# Side-chain replacements in a nanobody against a YgiT-type zinc finger protein

The starting design is a 126-residue nanobody that uses all three CDRs to grip a YgiT-type zinc finger protein from Bacillaceae. All the structures and binding verdicts here are computed, and none is measured.

Target: MAAVKERTPTMVQCPCSCGSEMKQTVGTVVHKINGKQIKLHNIPHYECSDCGTIEYNIKQVKVTPLLRYALRHDLNEVDYIDFQKNH

Starting nanobody: QVQLQESGGGLVQAGGSLRLSCAASGSTDSIFAMGWYRQAPGKEREFVAGINRYGKTKYADSVKGRFTISRDNAKNTVYLQMNSLKPEDTAVYYCAVYEVVAIFIGPTTTDRYIYWGQGTQVTVSS

Structure prediction before any mutation:
């Protein structure tokens, strides 16, 4: 298995065809943070149907608290619906 | 890690057909697209066809109208139906998986990976 890694903390948000084709969906987003992989289940997000760029509406979705909770408790997976219910 | 199982290659006469299959297993939640590349002896690996999770397809110009890619979402499996095969289609065909992950929060940054299968030989005789 070979991996081709594409950046990009340095990448400006991709404006390609994404803006007109961003799909609003609810599902699993895999985050990579400090070498750790965390799956966020049942989380509302946007995904570009052409390139796969992932975005959140941070006014409506509390992604940061959920990720901090997962890191604090050494969890590899967290469910957004369950998190909202208990926090 | 994603693991890939390819099948369906072989020897076929020009004008014939083959169907390639590729099943993905393991960490599949971040797979955005799957597809096929090919590499003929002495040439660079080239894109053949791809399909993403929204059903959007892309094809190399050299295979348009002859090859059809499809996906079985329940099995994380893609198929490449290759019709009207020509000797110039002779190559090792590699299943490719395009993975997309979010790196952090805020203005979303996305990391992208490609995973390769072991390859399957397709030989088209005249």
């Amino acid at each position: 298995m070979a991996a081709v890694k594409e950046r990009t903390p340095t990448m400006v948000q991709c404006p390609c065809s994404c803006g007109s084709e961003m799909k609003q969906t609810v599902g699993t987003v895999v985050h990579k943070i400090n070498g750790k992989q965390i799956k966020l289940h049942n989380i509302p997000h946007y995904e570009c149907s052409d390139c796969g760029t992932i975005e959140y509406n941070i006014k409506q979705v509390k992604v940061t608290p959920l990720l901090r909770y997962a890191l604090r408790h050494d969890l590899n997976e967290v469910d957004y619906i369950d998190f909202q219910k208990n926090h | 890690q994603v693991q890939l199982q390819e099948s369906g290659g072989g020897l076929v006469q020009a004008g014939g057909s083959l169907r390639l299959s590729c099943a993905a297993s393991g960490s599949t939640d971040s797979i955005f697209a799957m597809g096929w590349y090919r590499q003929a002896p002495g040439k660079e690996r080239e894109f053949v066809a791809g399909i993403n999770r929204y059903g959007k397809t892309k094809y190399a110009d050299s295979v348009k109208g002859r090859f059809t890619i499809s996906r079985d979402n329940a099995k994380n499996t893609v198929y490449l139906q290759m019709n009207s095969l020509k000797p110039e289609d002779t190559a090792v065909y590699y299943c490719a998986v395009y993975e997309v992950v979010a790196i952090f929060i805020g203005p979303t940054t996305t990391d992208r990976y490609i995973y390769w299968g072991q390859g399957t030989q397709v030989t088209v005789s005249s």

Numbering runs sequentially along each chain, with no antibody scheme. In CDR1, D29 forms a salt bridge with target K39, and F32 lies across target E47, D50, C51 and G52. In CDR2, N52, R53, Y54 and K56 make polar contacts along target E47 to D50. In CDR3, A102 pairs backbone to backbone with the strand carrying target V30 and K32, while I105 reaches helical target residues V63, T64 and L67.

Each variant is built on the incumbent, the best design so far, and judged against it.

## T to S at position 108, D to E at position 111

These CDR3 replacements are predicted to be neutral. Binder T108 rests on target I54 and E55, whereas serine, a methyl group smaller, only grazes E55. The longer E111 turns a faint contact with target K32 into a salt bridge. The loss and gain may cancel, or both may matter little. The starting design remains the incumbent.

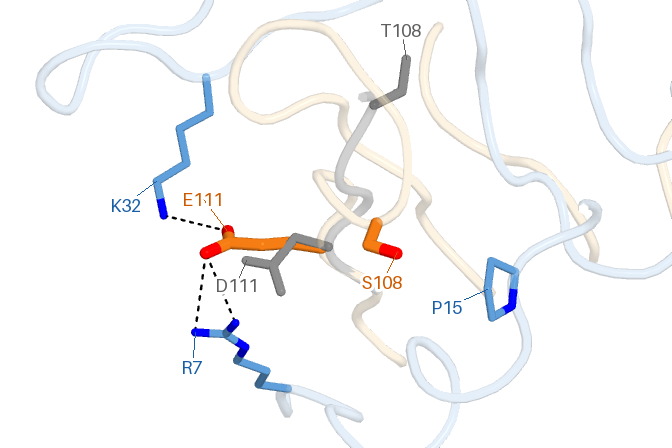
T to S at 108 and D to E at 111, with old side chains in gray overlaid on the new pose, new ones in orange, and target R7, P15 and K32 in blue. Dashes in these pictures mark polar contacts in a single prediction; the text goes by what most predictions agree on, which may be fewer bonds.

## Y to H at position 54, G to H at position 106

This pair is expected to enhance affinity. In CDR2, H54 keeps tyrosine's hydrogen bond to target E47 and still lies against target K23 and S49. Position 106 has no lasting contact before or after, but nearby T110 now meets target I54. Giving up a flexible glycine might steady CDR3, though neither replacement can be credited alone. Both are carried forward.

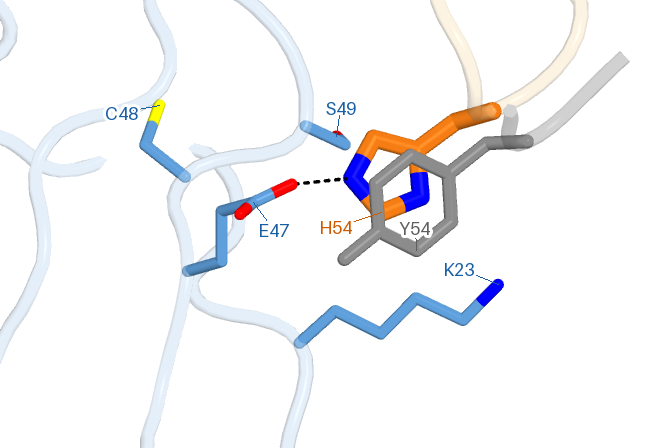
Y to H at 54, beside target K23, E47, C48 and S49.

## H to Y at position 54, V to S at position 100

The combination is predicted to be harmful, and no reliable binding pose emerges. Tyrosine already fits position 54 in the starting design, so suspicion falls on serine. Binder V100 only brushes target C51, G52 and I54, but its branched, nonpolar side chain may help shape CDR3. The incumbent stands.

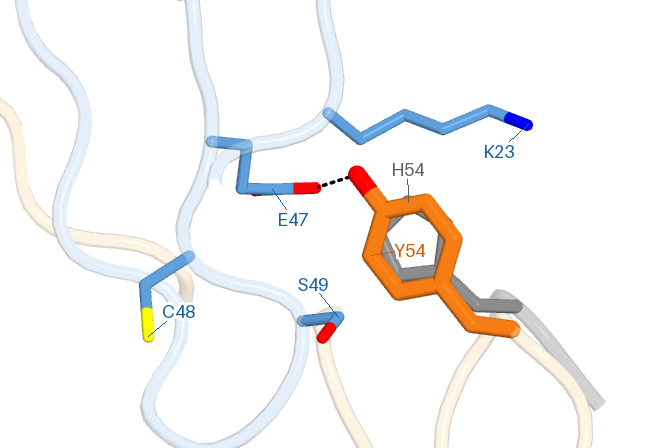
H to Y at 54, with target K23, E47, C48 and S49.

## I to T at position 103, D to G at position 111, Y to H at position 115

Together, these CDR3 replacements are predicted to be beneficial. T103 has less contact with target K32 than isoleucine does, G111 gives up salt bridges to target R7 and K32, and H115 drops tyrosine's contacts with target A3 and K5.

The nanobody repositions, and its first few residues release the target's N-terminus. Meanwhile, binder V100 settles against target I54, V101 meets target K32, and T110 hydrogen-bonds to the target I54 backbone. Closer seating on the strands plausibly outweighs the peripheral losses. This becomes the incumbent.

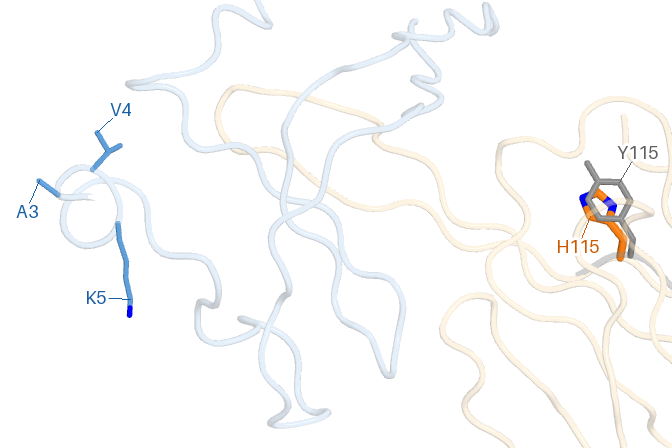
Y to H at 115, near target A3, V4 and K5.

## D to R at position 29, H to Y at position 54

A large reduction in affinity is expected here. Binder R29 hydrogen-bonds to target T28, but aspartate's salt bridge to target K39 is gone. Y54 preserves the hydrogen bond to target E47, so the likelier cause is placing a positive charge near a lysine. Neither replacement is kept.

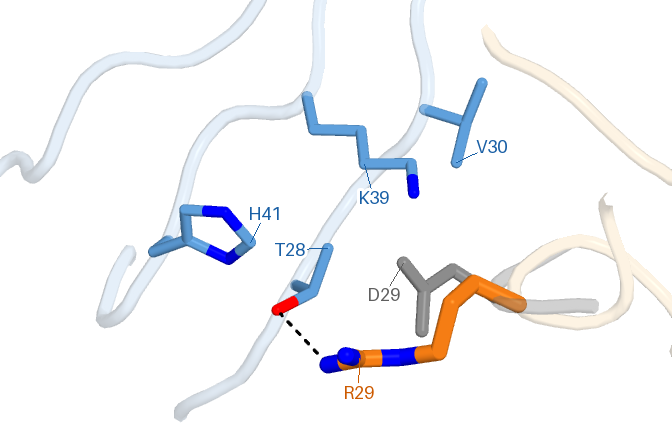
D to R at 29, among target T28, V30, K39 and H41.

## R to P at position 53, A to G at position 102

This variant is predicted to be strongly deleterious and cannot be placed on the target with confidence. Proline removes the salt bridge from binder R53 to target E47 and constrains the CDR2 backbone. Glycine lacks the methyl group that A102 sets against target H31, and its flexibility may loosen the pairing with target V30 and K32. Either could be responsible, and both are dropped.

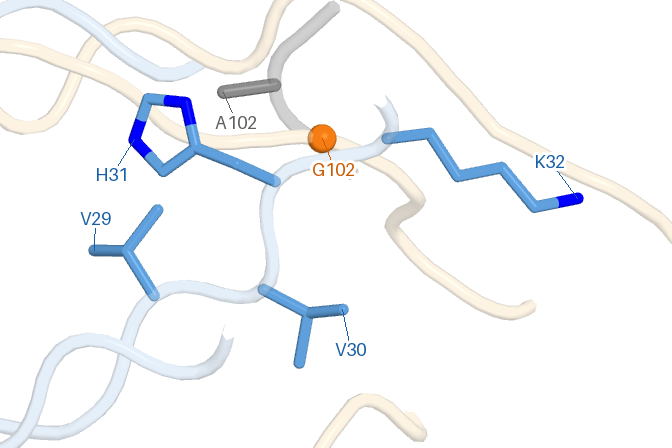
A to G at 102, overlaid on the incumbent's pose beside target V29, V30, H31 and K32.

## F to I at position 32, H to W at position 54

The pair is expected to reduce affinity sharply, with no dependable pose. Isoleucine probably cannot copy the flat face that binder F32 presents to target E47 and D50 to G52. Tryptophan may be too bulky where H54 meets target E47 and S49. The incumbent is unchanged.

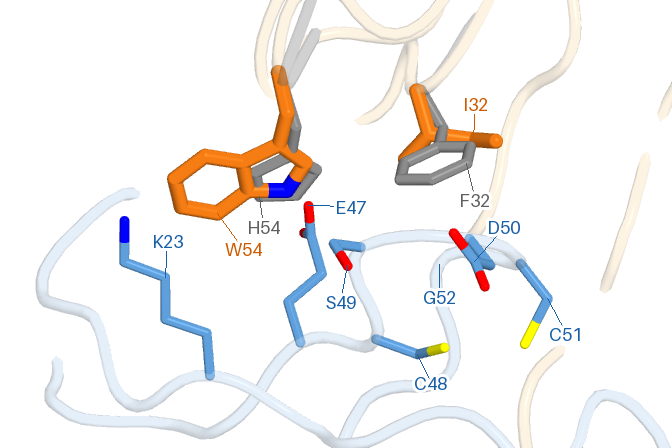
F to I at 32 and H to W at 54, overlaid on the incumbent's pose with target K23 and E47 through G52.

## F to Y at position 32, T to S at position 110

These small changes are predicted to be very harmful. Binder Y32 keeps the ring contacts and adds hydrogen bonds to the backbone of target C48, S49, D50 and G52. However, binder K56 loses target S49, and S110 gives up threonine's hydrogen bond to the target I54 backbone and most of its contact with target T53. The new bonds apparently fail to repay those losses, so the variant is set aside.

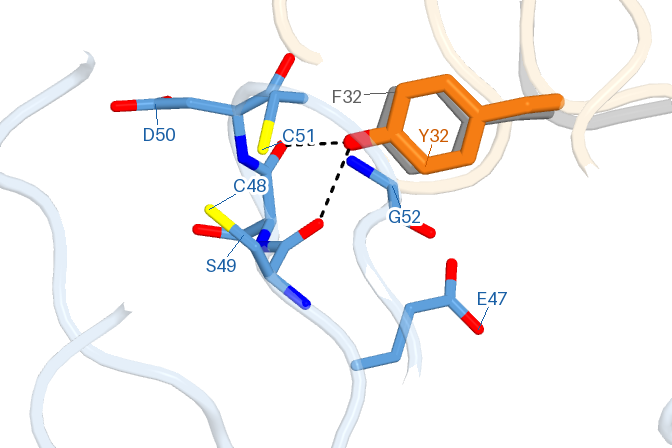
F to Y at 32, against target E47 through G52.

## R to K at position 53, T to S at position 103

This conservative pair is predicted to be markedly deleterious. Binder K53 retains the salt bridge to target E47, S103 gains a backbone hydrogen bond to target H31, and F104 reaches target I33, L67 and L71. Against that, binder I105 loses target L67 and K56 loses target S49. Those losses may matter, but the contacts do not clearly explain so large a drop. The incumbent stays.

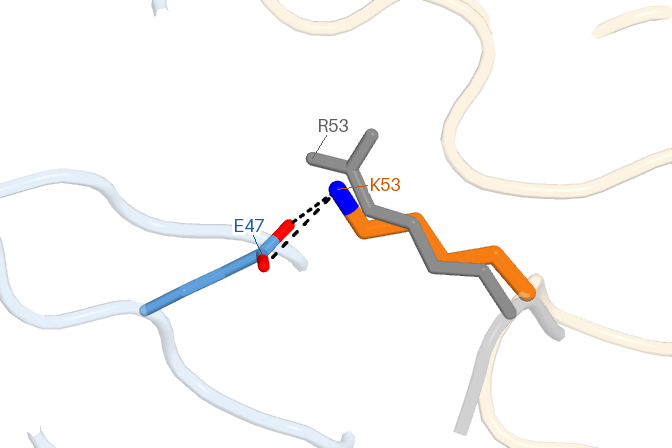
R to K at 53, facing target E47.

## H to Y at position 54, F to K at position 104

Affinity is expected to be enhanced by this pair. Binder Y54 keeps the hydrogen bond to target E47 and also lays its larger ring against that residue. Neither F104 nor K104 holds a persistent contact, and lysine may suit a position left facing solvent. Next door, I105 gains target Y56, while V100 loses target I54.

Both replacements enter the incumbent. Tyrosine's presence here strengthens the suspicion that V to S at position 100 and D to R at position 29 drive the earlier setbacks.

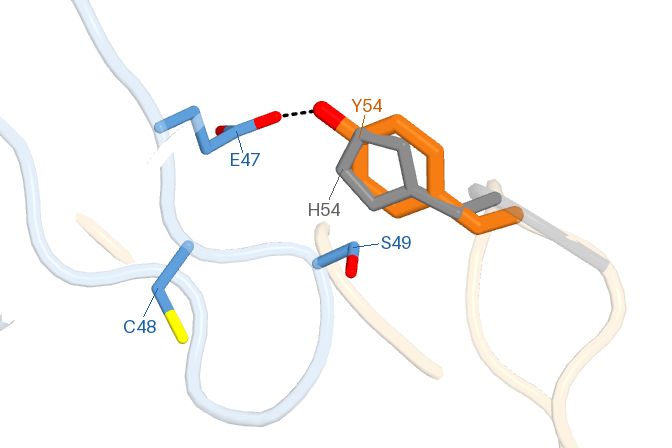
H to Y at 54, alongside target E47, C48 and S49.

## F to V at position 32, R to G at position 112

The prediction is that these replacements are severely harmful, and no credible pose is found. Valine is much smaller than the binder F32 ring covering target E47 and D50 to G52. Glycine cannot supply R112's hydrogen bonds to target T53 and the C51 backbone. Both cuts affect the same target patch, and neither is retained.

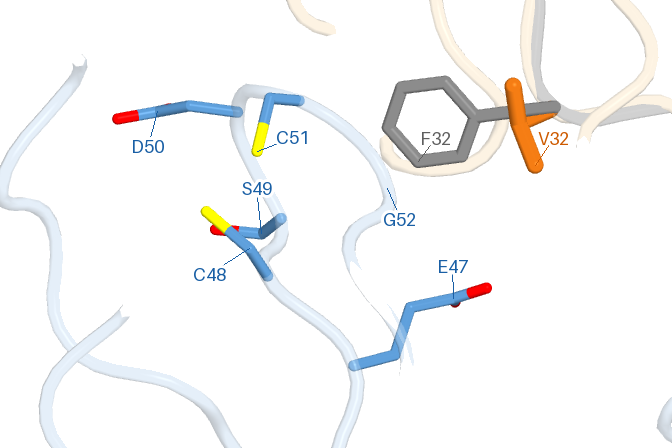
F to V at 32, overlaid on the incumbent's pose near target E47 through G52.

## T to G at position 108, R to G at position 112

The double glycine variant is expected to reduce affinity greatly. Binder G108 has only a glancing contact with target E55, where threonine sits firmly, and G112 loses the bonds to target C51 and T53. The nanobody moves, with I105 trading target Y56 and V63 for T64. Since serine appears tolerable at 108, losing arginine is a likely contributor, perhaps compounded by a floppier loop. The incumbent holds.

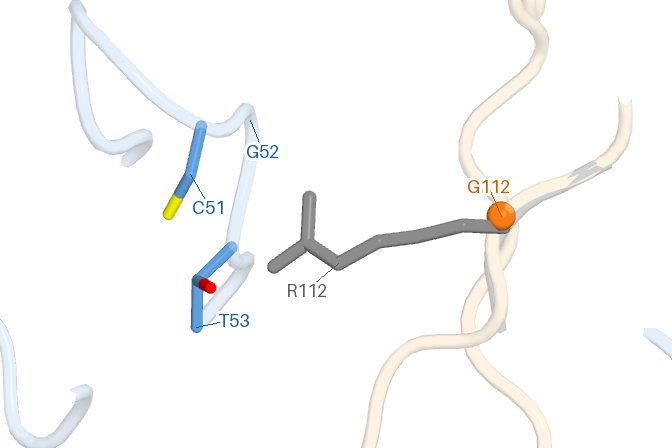
R to G at 112, next to target C51, G52 and T53.

## V to D at position 100, I to Y at position 105, T to Y at position 110

This trio is predicted to be highly deleterious, leaving no trustworthy pose. Aspartate brings a charge to where binder V100 touches target G52. Bulky rings replace I105, nestled among target H31, Y56, V63 and L67, and T110, close against target T53 and I54. Burying a charge or crowding either site could explain the result. All are discarded.

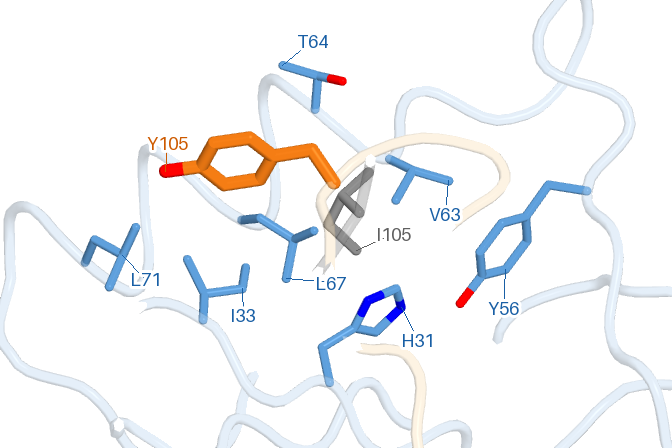
I to Y at 105, with target H31, I33, Y56, V63, T64, L67 and L71.

## N to S at position 52, Y to I at position 54

These CDR2 replacements are expected to reduce affinity substantially. The shorter binder S52 loses asparagine's hydrogen bond to the target S49 backbone, and isoleucine at 54 has no donor for target E47. Binder K56 also lets go of target S49. The polar network seems to unravel as a unit, and the incumbent is kept.

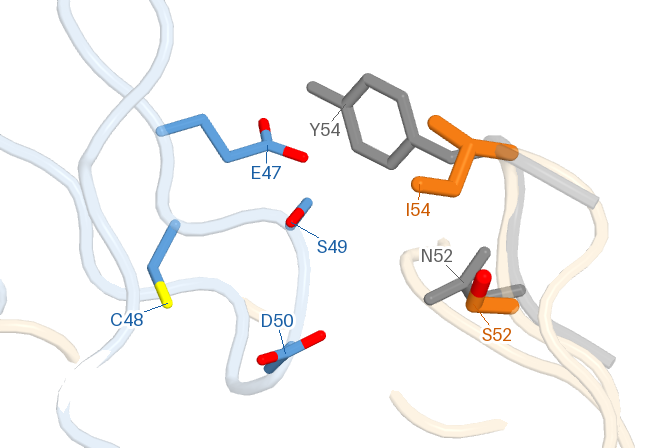
Y to I at 54 and N to S at 52, by target E47, C48, S49 and D50.

## Y to R at position 54, I to W at position 105

This variant is predicted to be harmful by a wide margin. Binder R54 forms a salt bridge with target E47, where tyrosine offers a hydrogen bond. W105 keeps target V63 and L67 but exchanges H31 and Y56 for I33 and T64. The binding orientation changes, pulling binder V100 off target G52 and V101 off target K32. The large indole may be levering CDR3 out of place. Neither replacement is adopted.

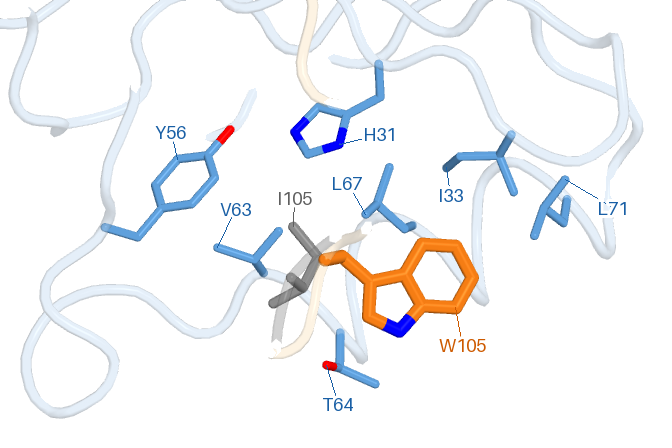
I to W at 105, amid target H31, I33, Y56, V63, T64, L67 and L71.

## F to K at position 32, V to F at position 101

A steep reduction in affinity is expected from this pair. The binder's new K32 forms a salt bridge with target E47 but abandons target D50, C51 and G52. Binder F101 touches the same target residues as valine, V30 and K32. As the nanobody shifts, its K56 loses target S49 and its T110 loses the bond to the target I54 backbone. A charge pair seems a poor substitute for the ring, though F101 may share the blame. The incumbent remains.

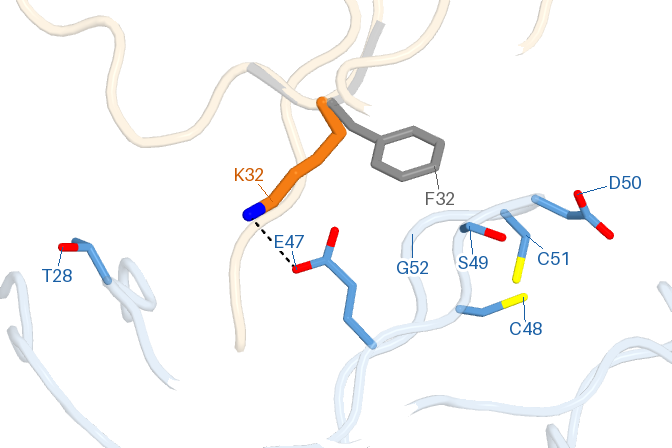
F to K at 32, near target T28 and E47 through G52.

## What this target wants from a binder

The best design overall is the incumbent formed by H to Y at position 54 and F to K at position 104:

QVQLQESGGGLVQAGGSLRLSCAASGSTDSIFAMGWYRQAPGKEREFVAGINRYGKTKYADSVKGRFTISRDNAKNTVYLQMNSLKPEDTAVYYCAVYEVVATKIHPTTTGRYIHWGQGTQVTVSS

It differs from the start only in CDR3, at T103, K104, H106, G111 and H115. H106 now touches target I58 and hydrogen-bonds to target T64. The design is expected to enhance affinity greatly over the start, although its modelled interface is only moderately confident.

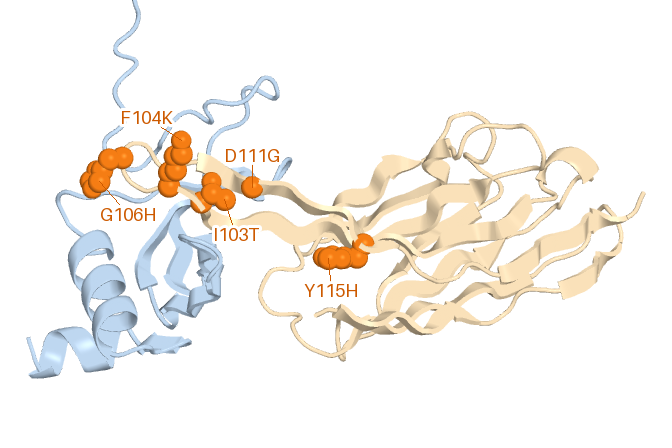
The final complex, with the target in pale blue, the binder in pale orange and side chains that differ from the start as orange spheres.

Because the replacements always come in groups, each position's preference is an inference. Around target E47 to T53, the predictions favor phenylalanine at binder position 32, arginine at 53 and 112, and a modest hydrogen-bonding ring, tyrosine or histidine, at 54. They also favor keeping binder N52 and K56 engaged with target S49, and an acidic residue at 29 opposite target K39.

Along CDR3, the predictions favor compact side chains: V100 and V101 against the target's strands, A102 for backbone pairing, I105 against the helix, and T110 beside target T53 and I54. Contacts with the target's N-terminus appear dispensable. The things to avoid are polar residues at 100, large rings at 105, glycine at 112, and new salt bridges or hydrogen bonds that come at the expense of these core contacts.